# Editing a nanobody against a bacterial SnoaL-like protein

The starting design is a nanobody that lies sideways against a bacterial SnoaL-like domain-containing protein. Its framework pairs with a target loop, while its CDRs reach across neighbouring strands and a helix.

Target sequence: MSIASTQEYNAVIDVLHKYLEGSNGNVELLKEAFHDNAIINGRPIQALYDAVVRKGQINSTSRVDYLDIVGNVASARTVIENWHGYNFVEYQHLVKDKNGWKITSKTYTEIKLD

Starting nanobody: QVQLQESGGGLEQPGGSLRLSCATSGVTSTSHVLGWYRQAPGKQRELVATFRRDGRPGYADFVEGRFTISRDNAKNTVYLQMNGLRPEDTAVYYCHADLGDFNDPFGNDYWGQGTQVTVSS

Co-folded model of the target and the binder:
Amino acid sequence: MSIASTQEYNAVIDVLHKYLEGSNGNVELLKEAFHDNAIINGRPIQALYDAVVRKGQINSTSRVDYLDIVGNVASARTVIENWHGYNFVEYQHLVKDKNGWKITSKTYTEIKLD
Amino acid sequence: QVQLQESGGGLEQPGGSLRLSCATSGVTSTSHVLGWYRQAPGKQRELVATFRRDGRPGYADFVEGRFTISRDNAKNTVYLQMNGLRPEDTAVYYCHADLGDFNDPFGNDYWGQGTQVTVSS
């Protein structure tokens, strides 16, 4: 088992940042982060795109708590705060293919902040 | 059925104040997210202020302490007190309710018809 290079680490981080910033109201940036067939809590990714378009612009606060990369797959835990009145903890799963890293699934749940 | 009706918009001078009201029905104290959004001509709708599911207020950065969200549960009304108004605050302001829950926060948005706020330049 090998450890991802800094270059690979930054490539995955960039995709996660596209997701986090895109969720603030930039649906085209979201589409760059997600695989076309991505699912969120068992639902098609289109549900998120529609919600972002419908709800519009925000300035959420976010971070990446955890990132694990093995070969061409990765898992991350992210937190997003003040997303249209919600705070979420989220688990992201990514794959790298010929087009780069893409999020293929996300699961999430609401959290309380201290 | 959920109904949201805004009032209190109008024309104001820079530095002035307005109080927006949103009369709600079909929304209970257990409804999860209530708040205010705005949309200026040619711009994307944006969050202004919200009561989060834990009841605490949240504000967009551009508010900069000038606006205050409040509620009167006995009257089923949500308010937005807007002070220090600027020309950039000119927009239609929408009352919003999200009755989503932990399993479905995406598909339960309800919007009022909007109230115009105009701040002269």

Residues are numbered sequentially along each chain, without an antibody numbering scheme. All structures are computed, and every binding outcome is a prediction drawn from them.

Framework residues R45 and L47 form backbone hydrogen bonds with target Q57, and CDR1's V33 rests on target G85 and Y86. Salt bridges link binder R53 to target E110, D98 to target K55, D104 to target R43, and D109 to target R54 and K55. Each mutant is built on, and compared with, the incumbent, the best design so far.

## CDR2 and CDR3 along the target's strands

R52E, in CDR2, leaves predicted binding essentially unchanged. Glutamate keeps arginine's contact with target G85 and adds a hydrogen bond to target N87. Charge seems to matter little here, and the starting design remains the incumbent.

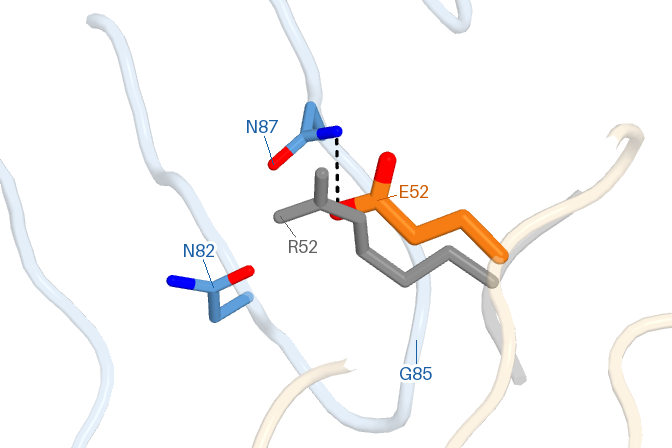
Binder edit R52E near target N82, G85 and N87, with the old side chain gray, the new one orange and target residues blue. Only one of the repeated predictions is pictured each time, with dashes for its possible hydrogen bonds; only those that persist from model to model count as bonds in the text.

P105T, in CDR3, improves predicted binding. Proline lay against target Y86, F88 and Y108. Threonine still touches the first two and hydrogen-bonds to Y108 through both backbone and side chain. Binder F106 loses its contacts with target R54 and Y108, but F102 gains a backbone bond to target E110, and N103 to target N41 and Y108. Threonine's hydroxyl and freer backbone probably help the loop settle along the strand. P105T is carried forward.

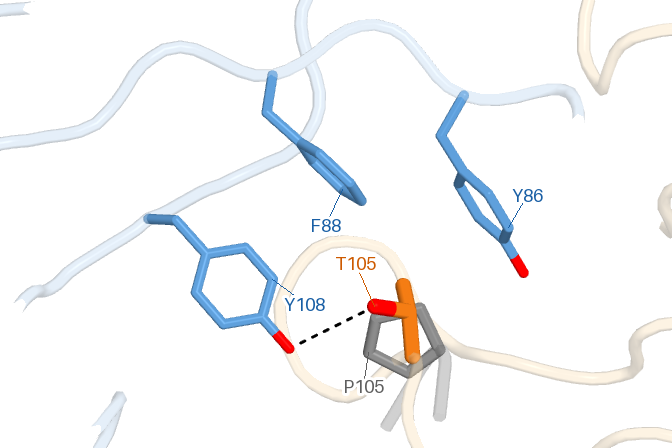
Binder edit P105T with target Y86, F88 and Y108.

## CDR1, CDR2 and the stem of CDR3

With T50S/R53V/D109Y, predicted binding is much weaker. The mutant cannot be placed reliably, so its contacts are unknown. In CDR2, T50 only grazed target G85, whereas R53 paired with target E110; in CDR3, D109 paired with target R54. Removing two salt bridges is a plausible cause, though no single edit can be blamed.

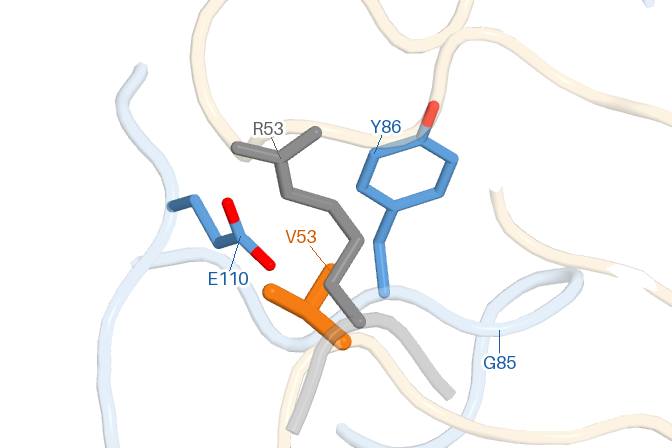
Binder edit R53V, laid onto the earlier design's pose, with target G85, Y86 and E110.

V33W sharply reduces predicted binding, again leaving the pose uncertain. Valine sat against target G85 and Y86, and tryptophan's double ring is probably too large for that space.

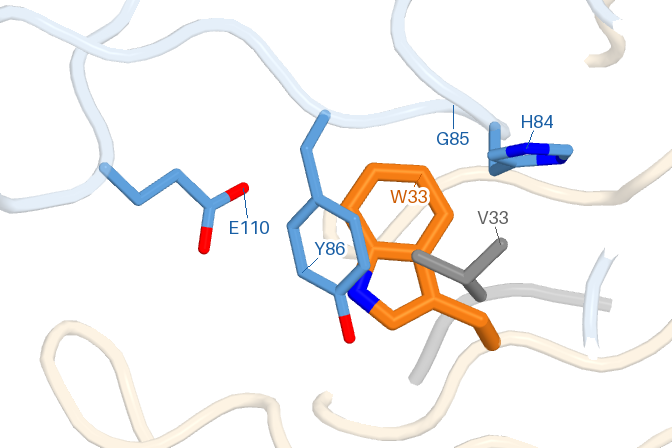
Binder edit V33W with target H84, G85, Y86 and E110.

The modelled interaction gets far weaker with H96D/D109Q. In CDR3, H96 brushed target K55, and aspartate finds no lasting partner. Glutamine at 109 touches K55 but offers target R54 only a neutral hydrogen bond in place of the salt bridge. The pose shifts, and binder Y37, R52 and R53 each lose a contact. An acid at 96 apparently cannot stand in for one at 109.

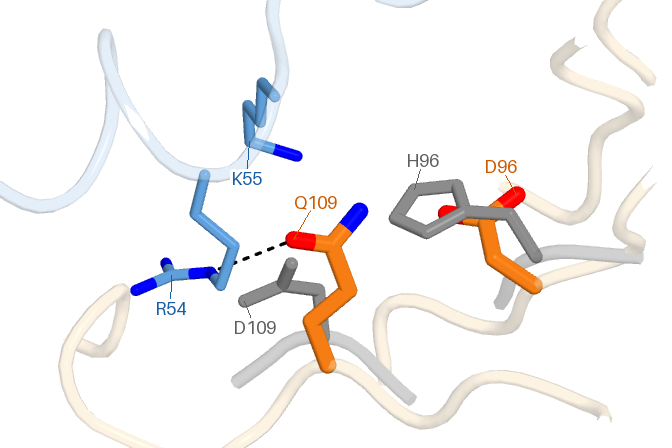
Binder edits D109Q and H96D with target R54 and K55.

G100L, in CDR3, is predicted to be harmless but no help. Leucine leans on target Y86, replacing glycine's backbone hydrogen bond to it. Binder R53 and D98 also lose contacts with Y86, and F102 its bond to target E110, perhaps offsetting the added nonpolar contact. Glycine stays.

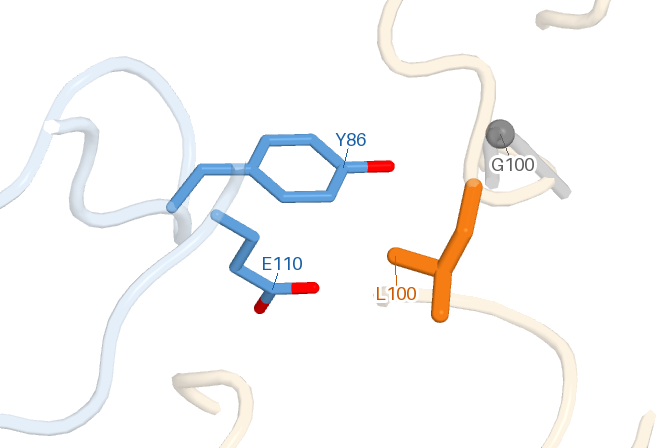
Binder edit G100L with target Y86 and E110.

D109W is predicted to be very harmful, and no dependable pose emerges. This lone edit shows that position 109 matters in its own right. Tryptophan cannot form aspartate's salt bridge with target R54, and its bulk may add to the damage.

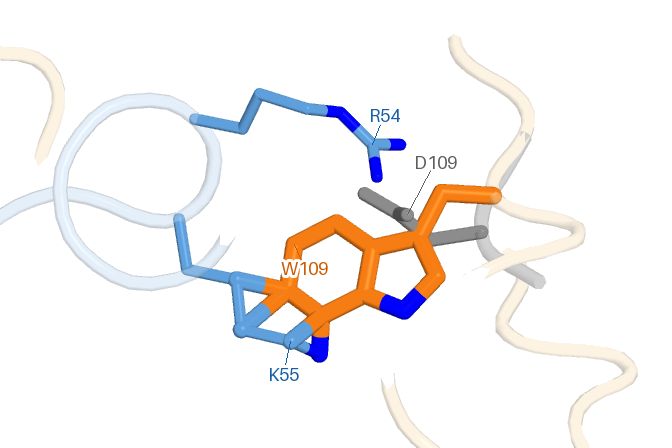
Binder edit D109W with target R54 and K55.

## The middle of CDR3 and its flanks

Predicted binding is stronger with R52G/F102E. Glycine gives up arginine's hydrogen bond to target N82 and hardly reaches target G85. Glutamate at 102 keeps the backbone pairing with target E110, rests against that residue and adds a backbone bond to target T109. A closer fit along the strand may explain the gain, but the two edits cannot be separated. Both enter the incumbent.

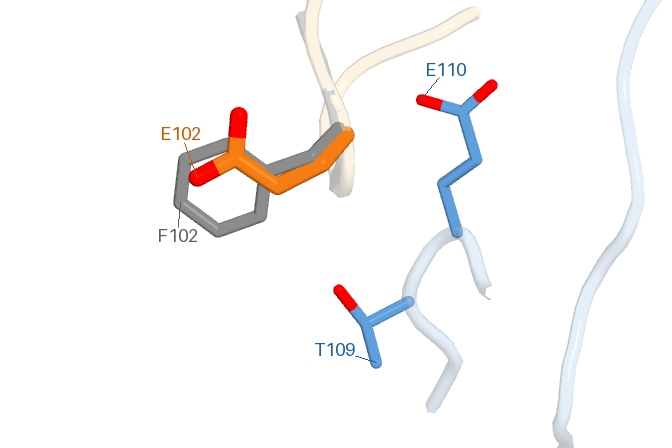
Binder edit F102E with target T109 and E110.

R56S/D101Y/D109I greatly weakens the modelled interaction. Serine in CDR2 loses R56's hydrogen bond to the backbone of target L113, and tyrosine at 101 finds no stable contact. Isoleucine touches target K55 but cannot pair with target R54, and binder E102 loses its backbone bond to target E110. The missing acid at 109 is the likeliest cause, given the earlier mutants there.

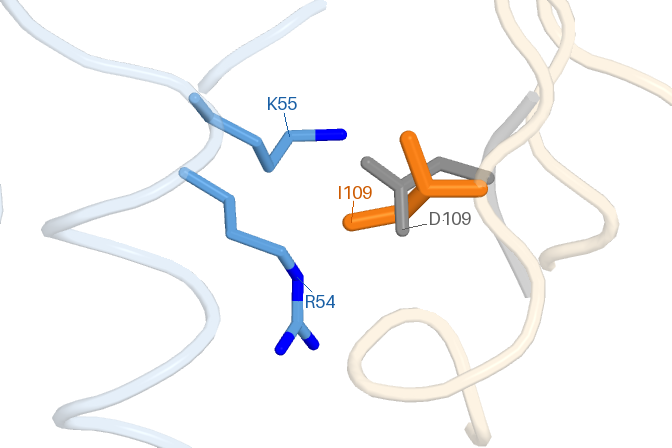
Binder edit D109I with target R54 and K55.

N103S makes no appreciable difference to predicted binding. Serine retains the backbone bond to target N41 and trades contact with target T109 for a backbone bond to target Y108. Such bonds need no particular side chain, which may explain the tolerance. Asparagine stays.

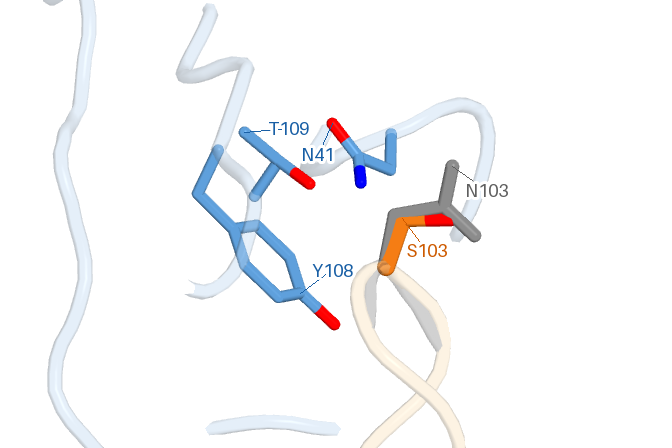
Binder edit N103S with target N41, Y108 and T109.

Predicted binding improves with H96Y/F106L/D109E. Tyrosine hydrogen-bonds to target K55, which histidine only skimmed. Leucine keeps phenylalanine's nonpolar contacts with target A47 and L48, exchanges target I40 for W83, and adds a backbone bond to target R43. Glutamate preserves the salt bridge to target R54 and, being longer, also lies against K55. Any of these could contribute, and all three edits are kept.

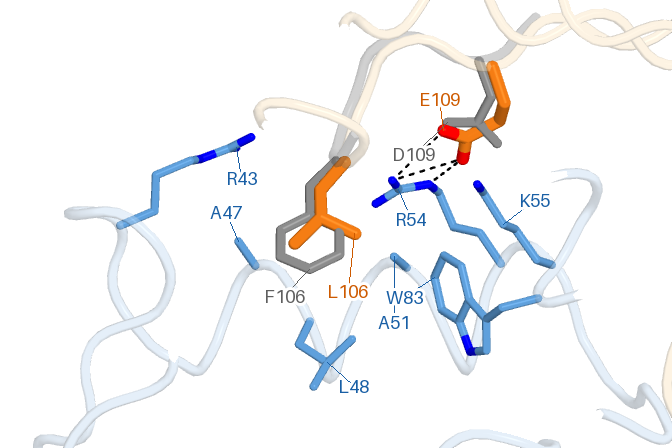
Binder edits F106L and D109E with target R43, A47, L48, A51, R54, K55 and W83.

T50V/N103R/D104N leaves the modelled interaction about as strong as before. Position 50 remains marginal, arginine at 103 loses touch with target N41 and T109, and asparagine at 104 swaps the salt bridge with target R43 for contact with target Y108. Binder T105 loses its side-chain bond to Y108, while E109 gains a salt bridge to target K55. Gains and losses may cancel, and the incumbent stands.

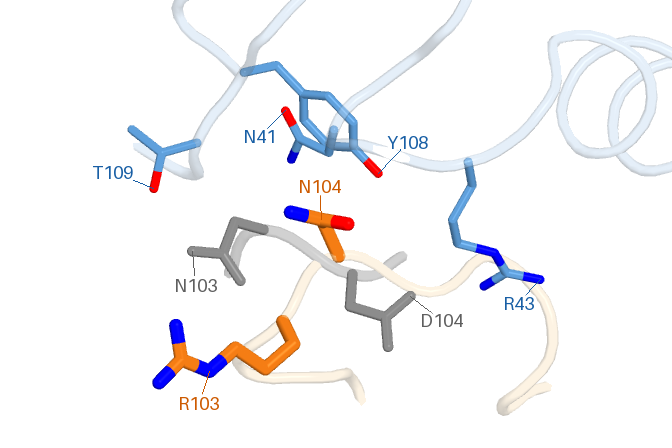
Binder edits D104N and N103R with target N41, R43, Y108 and T109.

With S29L/Y96H, predicted binding is much the same. Position 29, in CDR1, has no lasting target contact either way, and restoring histidine removes the hydrogen bond to target K55. This suggests that the previous gain owed more to L106, E109 or both than to Y96. Neither edit is adopted.

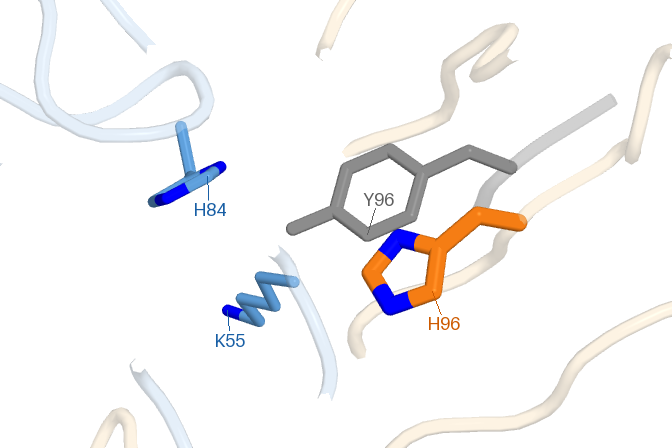
Binder edit Y96H with target K55 and H84.

E102D is neutral for predicted binding. The shorter acid keeps the backbone pairing with target E110 and makes a backbone bond to target T109, so side-chain length seems secondary. Glutamate is retained.

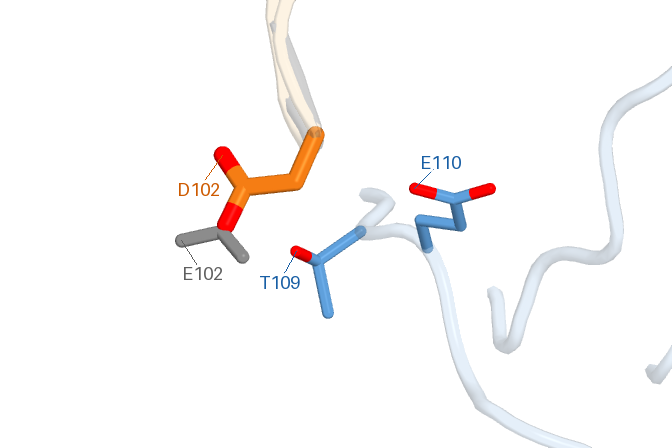
Binder edit E102D with target T109 and E110.

## CDR3 by the target's helix, and the far end of CDR2

R56V/D104W leaves predicted binding roughly level. Valine loses the bond to target L113, while tryptophan replaces the salt bridge to target R43 with broad contact across target I40, N41, R43 and A47. There appears to be room for a large ring here, but the incumbent is unchanged.

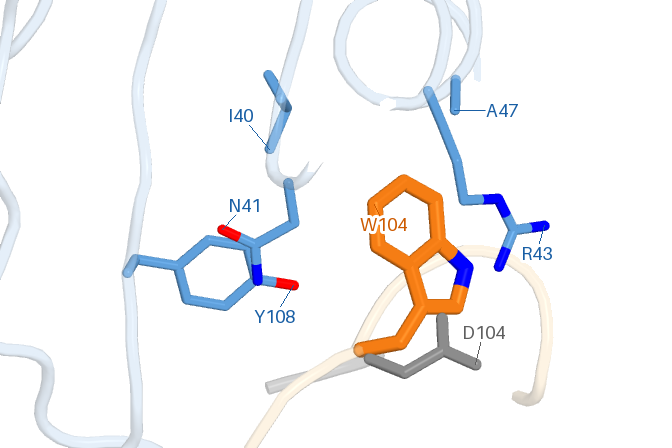
Binder edit D104W with target I40, N41, R43, A47 and Y108.

G52Q/G107W reduces predicted binding drastically. Glutamine hydrogen-bonds to target N82 and N87, and tryptophan contacts target A47, A51 and W83, where both glycines did little. However, binder D98 loses its salt bridge to target K55, and G100 and E102 lose their backbone bonds to target Y86 and E110. Since position 52 has accommodated long side chains before, tryptophan disturbing CDR3 is the more likely cause. New contacts need not repay the ones they displace.

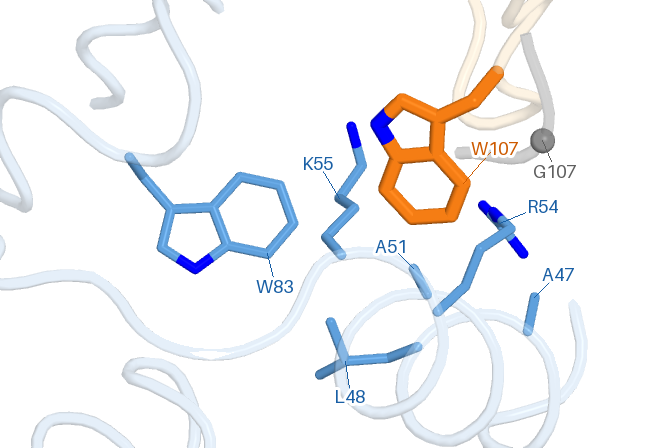
Binder edit G107W with target A47, L48, A51, R54, K55 and W83.

Y59L/N103I neither strengthens nor weakens the modelled interaction noticeably. Position 59, in CDR2, stays clear of the target. Isoleucine reproduces asparagine's backbone bond to target N41 and its contact with target T109, again suggesting a permissive position. The edits are set aside.

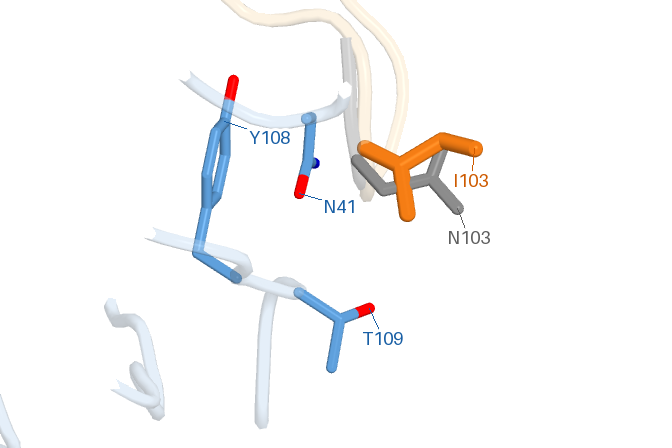
Binder edit N103I with target N41, Y108 and T109.

Predicted binding holds steady with R56K/D104N. Lysine only brushes target L113, and asparagine turns the salt bridge with target R43 into a hydrogen bond. Neither original interaction seems essential, and the incumbent stays.

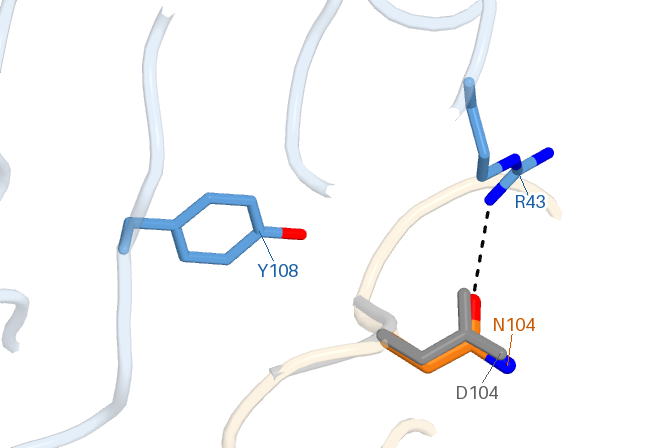
Binder edit D104N with target R43 and Y108.

## The interface as a whole

The best design carries R52G/H96Y/F102E/P105T/F106L/D109E. Its predicted binding is far stronger than the starting design's, and its interface is modelled with confidence.

Final nanobody: QVQLQESGGGLEQPGGSLRLSCATSGVTSTSHVLGWYRQAPGKQRELVATFGRDGRPGYADFVEGRFTISRDNAKNTVYLQMNGLRPEDTAVYYCYADLGDENDTLGNEYWGQGTQVTVSS

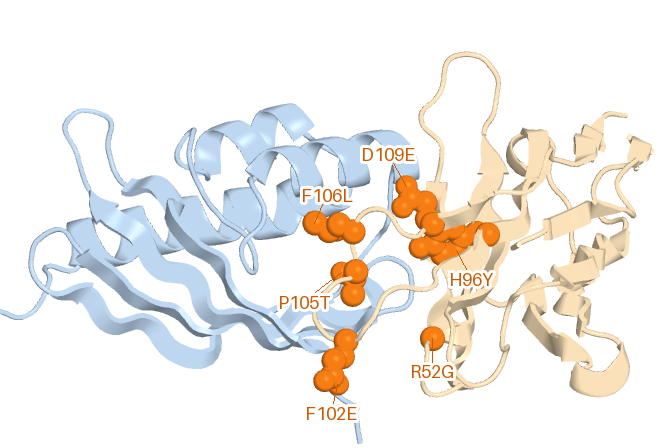
The whole final complex, with the target pale blue, the binder pale orange and side chains that differ from the start as orange spheres.

The predictions favor an acid at binder position 109, facing target R54 and K55. Every mutant lacking one fares much worse, although only D109W tests this alone. They also favor a CDR3 that hydrogen-bonds along target Y108 to E110, with threonine at 105 as the one gain traced to a single edit. Position 102 accepts either acid, and a nonpolar residue at 106, leucine in the best design, suits target A47, L48 and W83.

The framework pairing with target Q57 and the salt bridges from binder R53 to target E110 and from D98 to target K55 persist in the final model, though none is tested in isolation. Binder positions 52, 56, 103 and 104 accept varied side chains. The predictions argue for keeping a compact residue at 33 and probably glycine at 107, and against bulk that pulls CDR3 out of its hydrogen bonds with the target's strands.